# Varying a minibinder against a DUF4936 family protein

The target was a bacterial DUF4936 family protein.

Target sequence: MAPASASHPCLIPLPERRDYYVWYRVASADRDTETAVRGMMARLACRSGVTGVLNRKADEPRLWMEVYVGVTDAATFERRLAQVVDEFDVEMFLDGPRRTECFLADAPVITACAVES

Starting binder sequence: NEYTDAERREIARRFKVALFKILLRGLQRGEDASAEGERLLAATVAATGDPELQRMIEDGFRKVVRFIARLRRLMSQ

The predicted pose of the binder on its target:
Amino acid sequence: MAPASASHPCLIPLPERRDYYVWYRVASADRDTETAVRGMMARLACRSGVTGVLNRKADEPRLWMEVYVGVTDAATFERRLAQVVDEFDVEMFLDGPRRTECFLADAPVITACAVES
Amino acid sequence: NEYTDAERREIARRFKVALFKILLRGLQRGEDASAEGERLLAATVAATGDPELQRMIEDGFRKVVRFIARLRRLMSQ
């Protein structure tokens, strides 16, 4: 049959997953700017298989953040991201730099509080 | 009276944003706004009187047209 110890998954480490946070201030928090950014993100999803979420800072409507979770092929994703940013010239809509931070995805925090209650 | 490099970049940026809005409206309405975009280009070039700024505006026009074409393809999928 399929013995677990001989076949693979326990002995092969899972690929590292990365979460990307891209943030900037837009020159105008309007519908056309949103359409441009979402158009770029839709293109990226088609080319990379990674669908992002576009968030706004609660107290600063012009500060936006693109969030891309669970990226397994970082080098390919980063290339695709750079390509669509250039293709869409999204920087024409920005007031300041476009910043990118990459985090290693890790296990969720485990808490005993719910067990004792 | 003459444009600095920074002023040229800002004028070209504002032209690109204005053109994007015109062409996006056409795309959203299912209309061809190309003629309106060409009129904006012609009027902007005529108003500048600066050859370097003219080249920047013409380059911006091509970039925005390409951008809108990409959006159109996405919307048709």

Every structure and outcome below reflects a computer model's prediction, not a laboratory measurement.

## Round 1: Lys16 and Phe20

Mutating lysine 16 to glycine and phenylalanine 20 to histidine, both in the binder's first helix, gave a variant that greatly underperformed the baseline, here the starting design, in silico. Lys16 had formed a salt bridge with target Asp89 and rested against Met92, while Phe20 lay against target Asp32, Ala36 and Phe93. The variant could not be placed reliably on the target. Glycine removes a side chain and histidine makes a ring more polar, so either could have contributed.

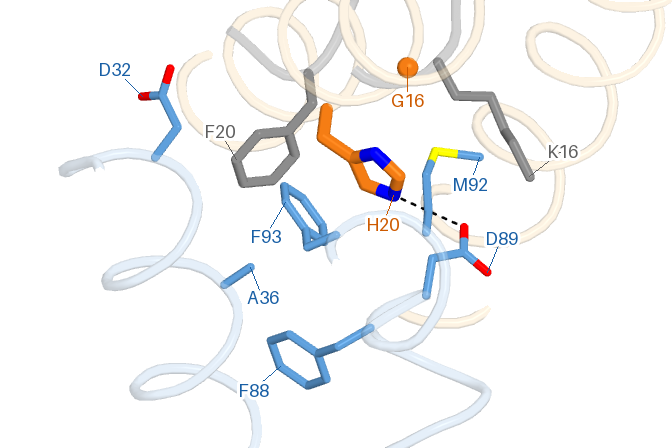
Lysine 16 to glycine and phenylalanine 20 to histidine, with old side chains gray, new ones orange, and target residues including Asp89, Met92 and Phe93 blue. Dashes in these pictures mark polar contacts in a single prediction; the description keeps to bonds found in a majority of the models.

## Round 2: Arg13 and Leu74

This round paired arginine 13 to phenylalanine, in the first helix, with leucine 74 to arginine, in the third. The pair underperformed by a wide margin. In the baseline, Arg13 hydrogen-bonded to the backbone of target Met92, and Leu74 leaned on target Arg43. A new positive charge beside Arg43 may have been unfavorable, but no dependable complex was predicted and the mutations were not separated.

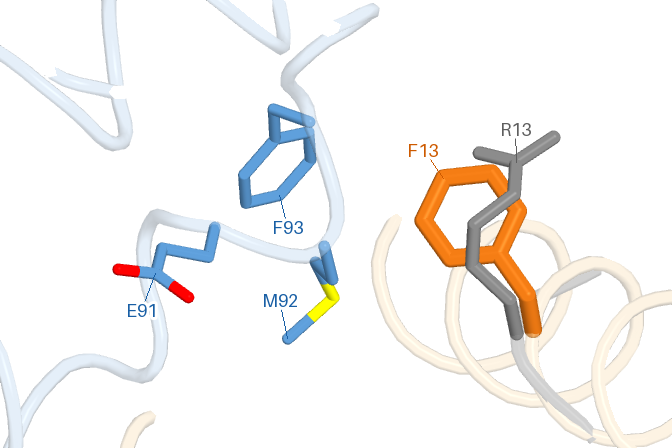
Arginine 13 to phenylalanine, overlaid on the baseline's pose near target Glu91, Met92 and Phe93.

## Round 3: Phe20

On its own, phenylalanine 20 to histidine heavily underperformed the baseline. Phenylalanine's contacts with target Asp32, Ala36 and Phe93 gave way to an uncertain placement of the whole binder. Histidine was therefore enough to cause a large loss even with Lys16 intact, probably because its smaller, polar ring suited this mostly hydrophobic patch poorly.

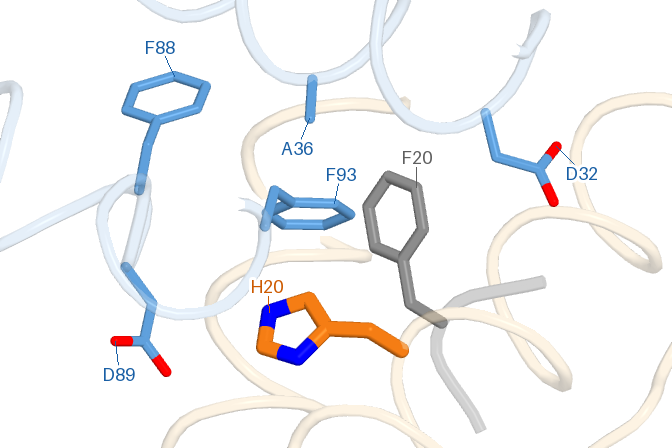
Phenylalanine 20 to histidine beside target Asp32, Ala36 and Phe93.

## Round 4: Arg25 and Leu71

With arginine 25 to glutamate in the first helix and leucine 71 to lysine in the third, the binder underperformed severely. Arg25 had made a salt bridge with target Asp32, and Leu71 had sat against target Gly39. The model offered no trustworthy arrangement for the variant. Facing an aspartate with another acid and pressing a lysine against a helix surface were both plausible costs.

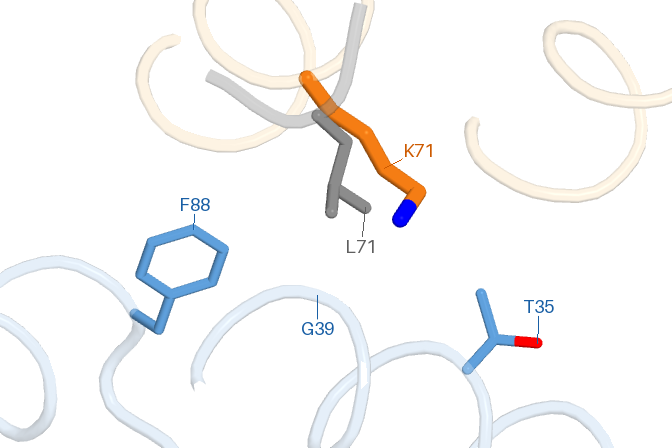
Leucine 71 to lysine, superimposed on the baseline's pose near target Thr35, Gly39 and Phe88.

## Round 5: Leu74

Changing leucine 74 to tryptophan produced a design that underperformed in silico. Leucine had rested against target Arg43, whereas the tryptophan variant had no well-defined position on the target. The large indole ring may have been hard to accommodate, though there were no reliable contacts to confirm this.

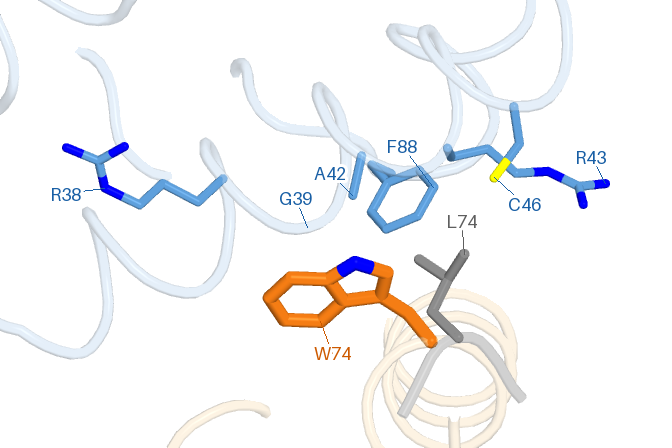
Leucine 74 to tryptophan near target Gly39, Ala42, Arg43 and Cys46.

## Round 6: Arg25 and Phe67

Arginine 25 to isoleucine, combined with phenylalanine 67 to tyrosine in the third helix, greatly underperformed the baseline. Isoleucine could not keep the salt bridge to target Asp32, and tyrosine added a hydroxyl to a ring that had lain among target Ala36, Phe88 and Met92. The predicted complex was too uncertain to interpret, and neither mutation could be singled out. The starting design remained the baseline.

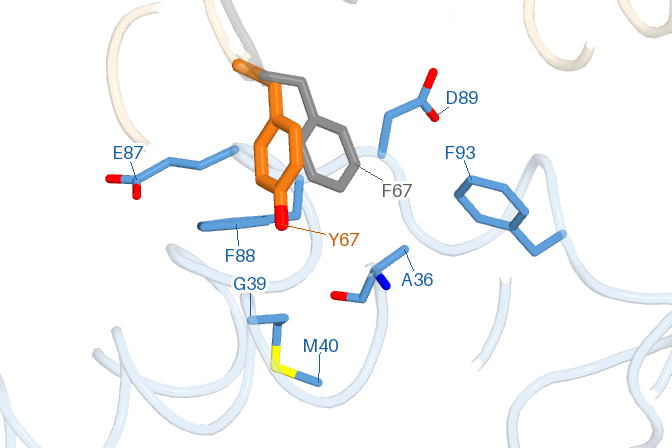
Phenylalanine 67 to tyrosine, laid over the baseline's pose near target Ala36, Phe88 and Phe93.

## Round 7: Arg70 and Leu74

The third helix received arginine 70 to alanine and leucine 74 to valine. Together they outperformed the baseline in silico by a large margin, and both were carried forward.

Ala70 still touched target Glu87 and Phe88 but gave up arginine's salt bridge to Glu87 and its hydrogen bond to that residue's backbone. Val74 kept leucine's contact with target Arg43, and binder Arg73 now lay close to that same positive residue. These contacts did not explain the gain. Smaller side chains may have let the helix settle better, but neither mutation was tested alone.

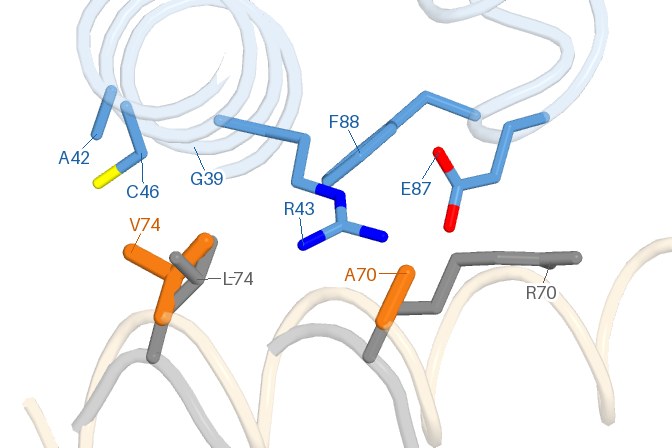
Arginine 70 to alanine and leucine 74 to valine, with target Arg43, Glu87 and Phe88.

## Round 8: Arg73

Arginine 73 to glutamate, a charge reversal in the third helix, outperformed the baseline and was kept. Arg73 had formed a salt bridge with target Glu87, but it also sat near the like charge of target Arg43. Glu73 paired with Arg43 instead. Turning a repulsion into an attraction seemed to be worth more than the bridge given up.

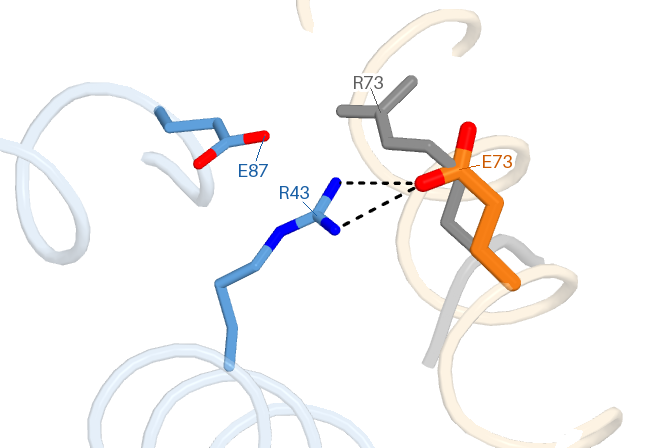
Arginine 73 to glutamate alongside target Arg43 and Glu87.

## Round 9: Val17

When the first helix was mutated from valine 17 to alanine, the design underperformed sharply. Valine had nestled against target Met92 and Phe93, while alanine only grazed Met92. Binder Arg13 also lost its hydrogen bond to the Met92 backbone, and binder Lys21 its salt bridge to target Asp30. Valine's modest bulk apparently helped seat this whole stretch of helix.

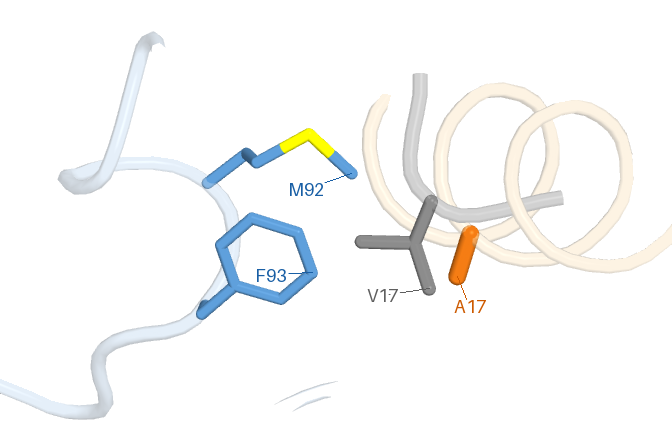
Valine 17 to alanine next to target Met92 and Phe93.

## Round 10: Phe67

Phenylalanine 67 to alanine strongly outperformed the baseline in silico and was carried forward. The ring had contacted target Ala36, Phe88, Met92 and Phe93, of which alanine retained only Phe88.

Elsewhere, binder Phe20 exchanged its contact with target Asp32 for one with Met92, binder Lys63 reached target Asp89, and the backbone of binder Ala70 hydrogen-bonded to target Arg43. This suggested that the bulky ring had kept its neighbors from fitting well. A residue with many contacts can still be too large for its place.

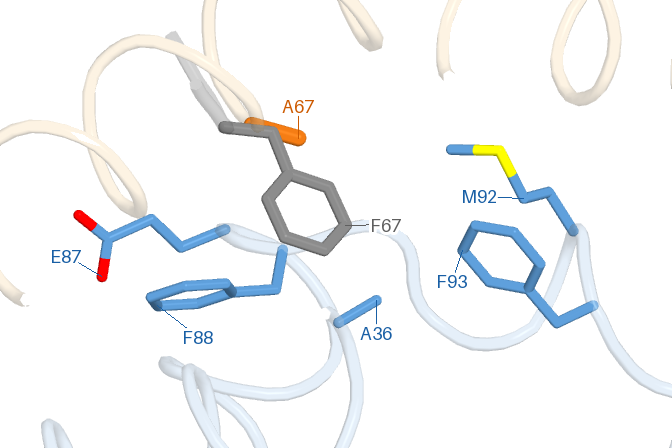
Phenylalanine 67 to alanine among target Ala36, Phe88, Met92 and Phe93.

## Round 11: Lys16 and Phe20

A variant carrying lysine 16 to tyrosine and phenylalanine 20 to methionine underperformed the new baseline by far. Tyrosine lacked the charge for lysine's salt bridge to target Asp89, and flexible methionine replaced a flat ring lying against target Ala36, Met92 and Phe93. Either loss might explain why the model found no convincing way to seat the binder.

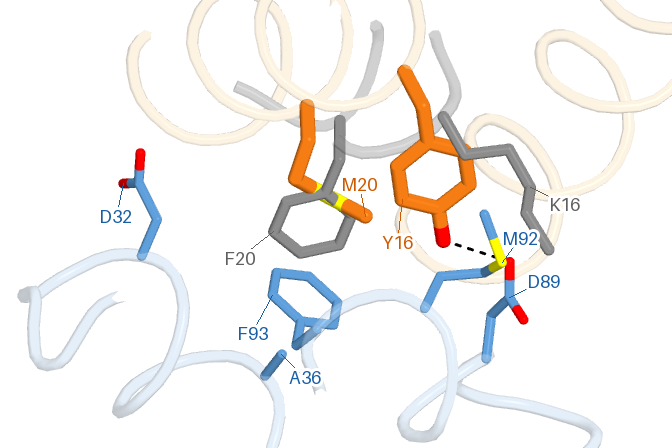
Lysine 16 to tyrosine and phenylalanine 20 to methionine near target Ala36, Asp89, Met92 and Phe93.

## Round 12: Phe20

Phenylalanine 20 to tyrosine roughly matched the baseline and was not adopted. Tyrosine preserved the contacts with target Ala36, Met92 and Phe93. In the binder's third helix, Val74 gained a contact with target Phe88 as Leu71 lost its own, and Lys63 no longer touched target Asp89. Set beside the histidine result, this suggested that a six-membered aromatic ring mattered here, with a hydroxyl tolerated.

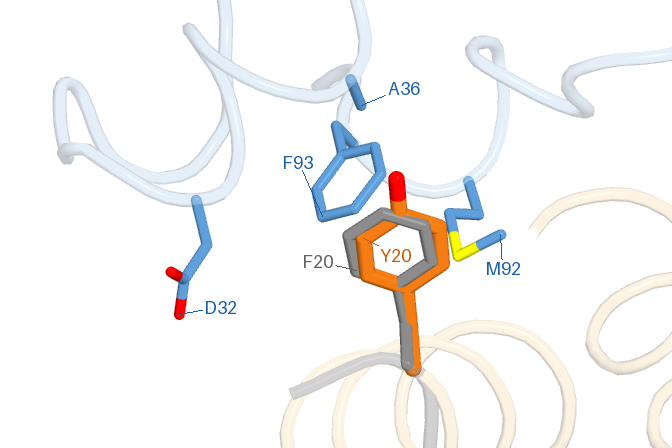
Phenylalanine 20 to tyrosine with target Asp32, Ala36, Met92 and Phe93.

## Round 13: Thr44 and Lys63

Threonine 44 to serine in the second helix and lysine 63 to arginine in the third left performance about level, and neither was retained. Position 44 had no consistent contact with the target before or after. Arg63 kept lysine's contact with target Asp89, adding salt bridges to Asp86 and Asp89 and a hydrogen bond to the Asp86 backbone. Such polar links compete with water, which may be why they brought no evident benefit.

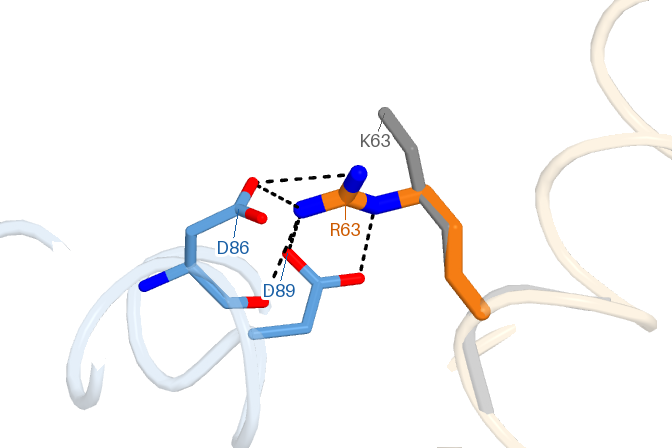
Lysine 63 to arginine near target Asp86 and Asp89.

## Round 14: Ala70

After mutation of alanine 70 to glutamate, the design performed on a par with the baseline, so alanine stayed. Glu70 maintained the backbone hydrogen bond to target Arg43 and the contacts with Glu87 and Phe88, while binder Val74 also reached Phe88. The new carboxylate formed a salt bridge with Arg43 but lay near negatively charged Glu87, so attraction and repulsion may have cancelled.

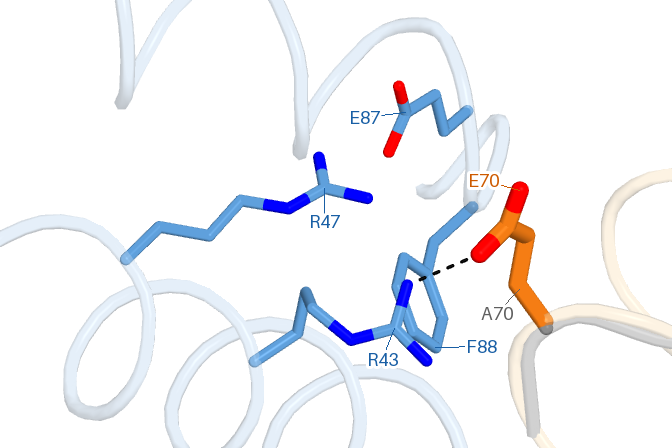
Alanine 70 to glutamate amid target Arg43, Arg47, Glu87 and Phe88.

## Round 15: Lys21

Lysine 21 to isoleucine, in the first helix, made little difference in silico and was not kept. Isoleucine still rested against target Asp32 but lost lysine's salt bridges to Asp30 and Asp32. Those bridges may have contributed little overall, or the nonpolar contact may have compensated.

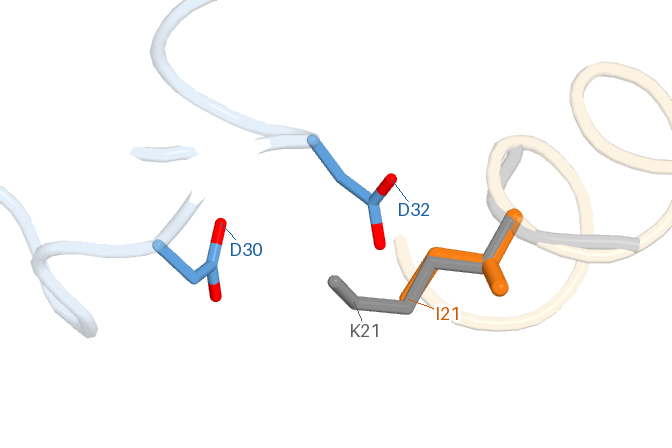
Lysine 21 to isoleucine beside target Asp30 and Asp32.

## Round 16: Phe20

The mutation of phenylalanine 20 to glutamate underperformed drastically. Glu20 still touched target Met92 and Phe93, but it lost Ala36 and brought a negative charge near Asp89. Binder Arg13 let go of Met92, and binder Val17 of Phe93. A new hydrogen bond from binder Gln28 to target Thr35 and salt bridges from binder Lys63 to target Asp86 and Asp89 did not make up the loss. The charge probably disrupted the hydrophobic center of the interface.

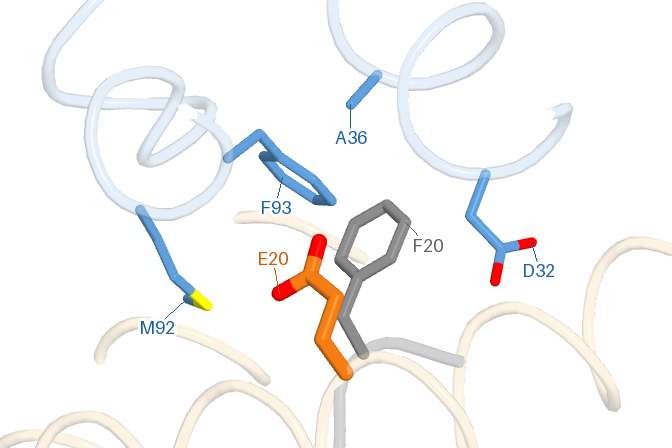
Phenylalanine 20 to glutamate near target Ala36, Met92 and Phe93.

## Round 17: Phe20 and Ala67

Phenylalanine 20 to arginine came with alanine 67 to leucine, and the combination greatly underperformed the baseline. Arg20 touched target Met92 and Phe93 and hydrogen-bonded to the Met92 backbone, but lost Ala36. Leu67 reached target Phe93 as well as Phe88. Meanwhile, binder Arg13 and Val17 lost their hold on Met92, and binder Glu73 came near the like charge of target Glu87. Charge at position 20, renewed bulk at 67, or both may have disturbed the fit.

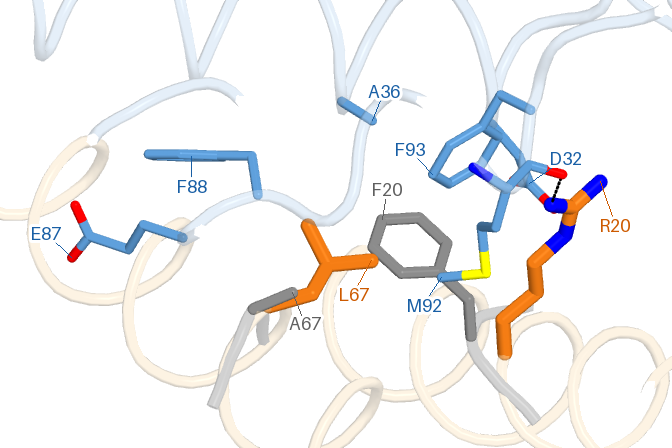
Phenylalanine 20 to arginine and alanine 67 to leucine, with target Ala36, Phe88, Met92 and Phe93.

## Round 18: Arg13

With arginine 13 to isoleucine, the design was about even with the baseline, which stayed unchanged. Arginine had lain against target Met92 and hydrogen-bonded to its backbone, whereas isoleucine scarcely reached it. That hydrogen bond thus appeared dispensable, and its loss was unlikely to have been the main problem in rounds 9, 16 and 17.

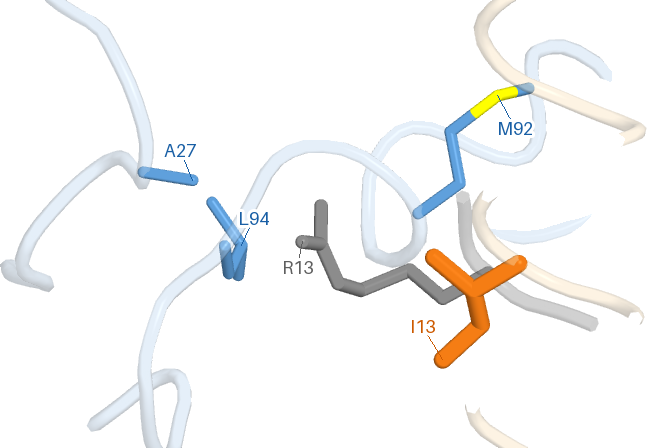
Arginine 13 to isoleucine near target Ala27, Met92 and Leu94.

## The final design

The best design was that of round 10, which far outperformed the start in silico. It carried phenylalanine 67 to alanine, arginine 70 to alanine, arginine 73 to glutamate and leucine 74 to valine, all in the third helix, and its interface was predicted with confidence.

Final binder sequence: NEYTDAERREIARRFKVALFKILLRGLQRGEDASAEGERLLAATVAATGDPELQRMIEDGFRKVVRAIAALREVMSQ

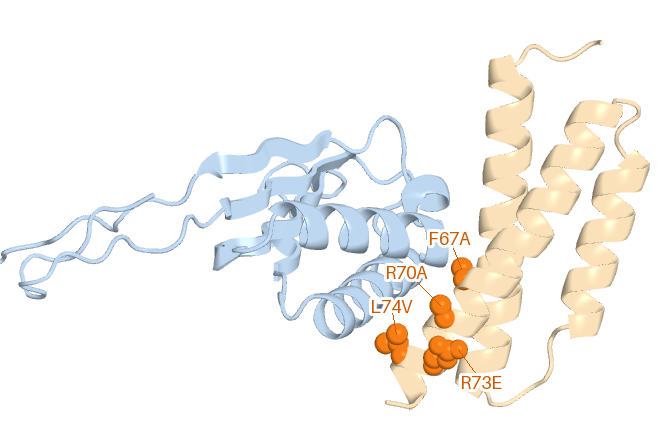
The whole final complex, with the target pale blue, the binder pale orange and side chains that differ from the start as orange spheres.

## What this target wants from a binder

The predictions favor a first helix that covers target Met92 and Phe93 with hydrophobic side chains: valine rather than alanine at binder position 17, and phenylalanine or tyrosine at 20. On the third helix, they favor alanine at 67 against target Phe88, the compact pairing of Ala70 and Val74, and glutamate at 73 to complement target Arg43.

Polar contacts from binder positions 13, 21 and 63 seemed to matter less to predicted binding. Binder Lys16, Arg25 and Leu71 were changed only in pairs that underperformed, so keeping them is prudent, although their individual worth is unknown.

The predictions argue against histidine or a charged residue at binder position 20, a bulky ring at 67, arginine at 73 and tryptophan at 74. Overall, they favor a well-fitted hydrophobic center and compatible charges over extra salt bridges.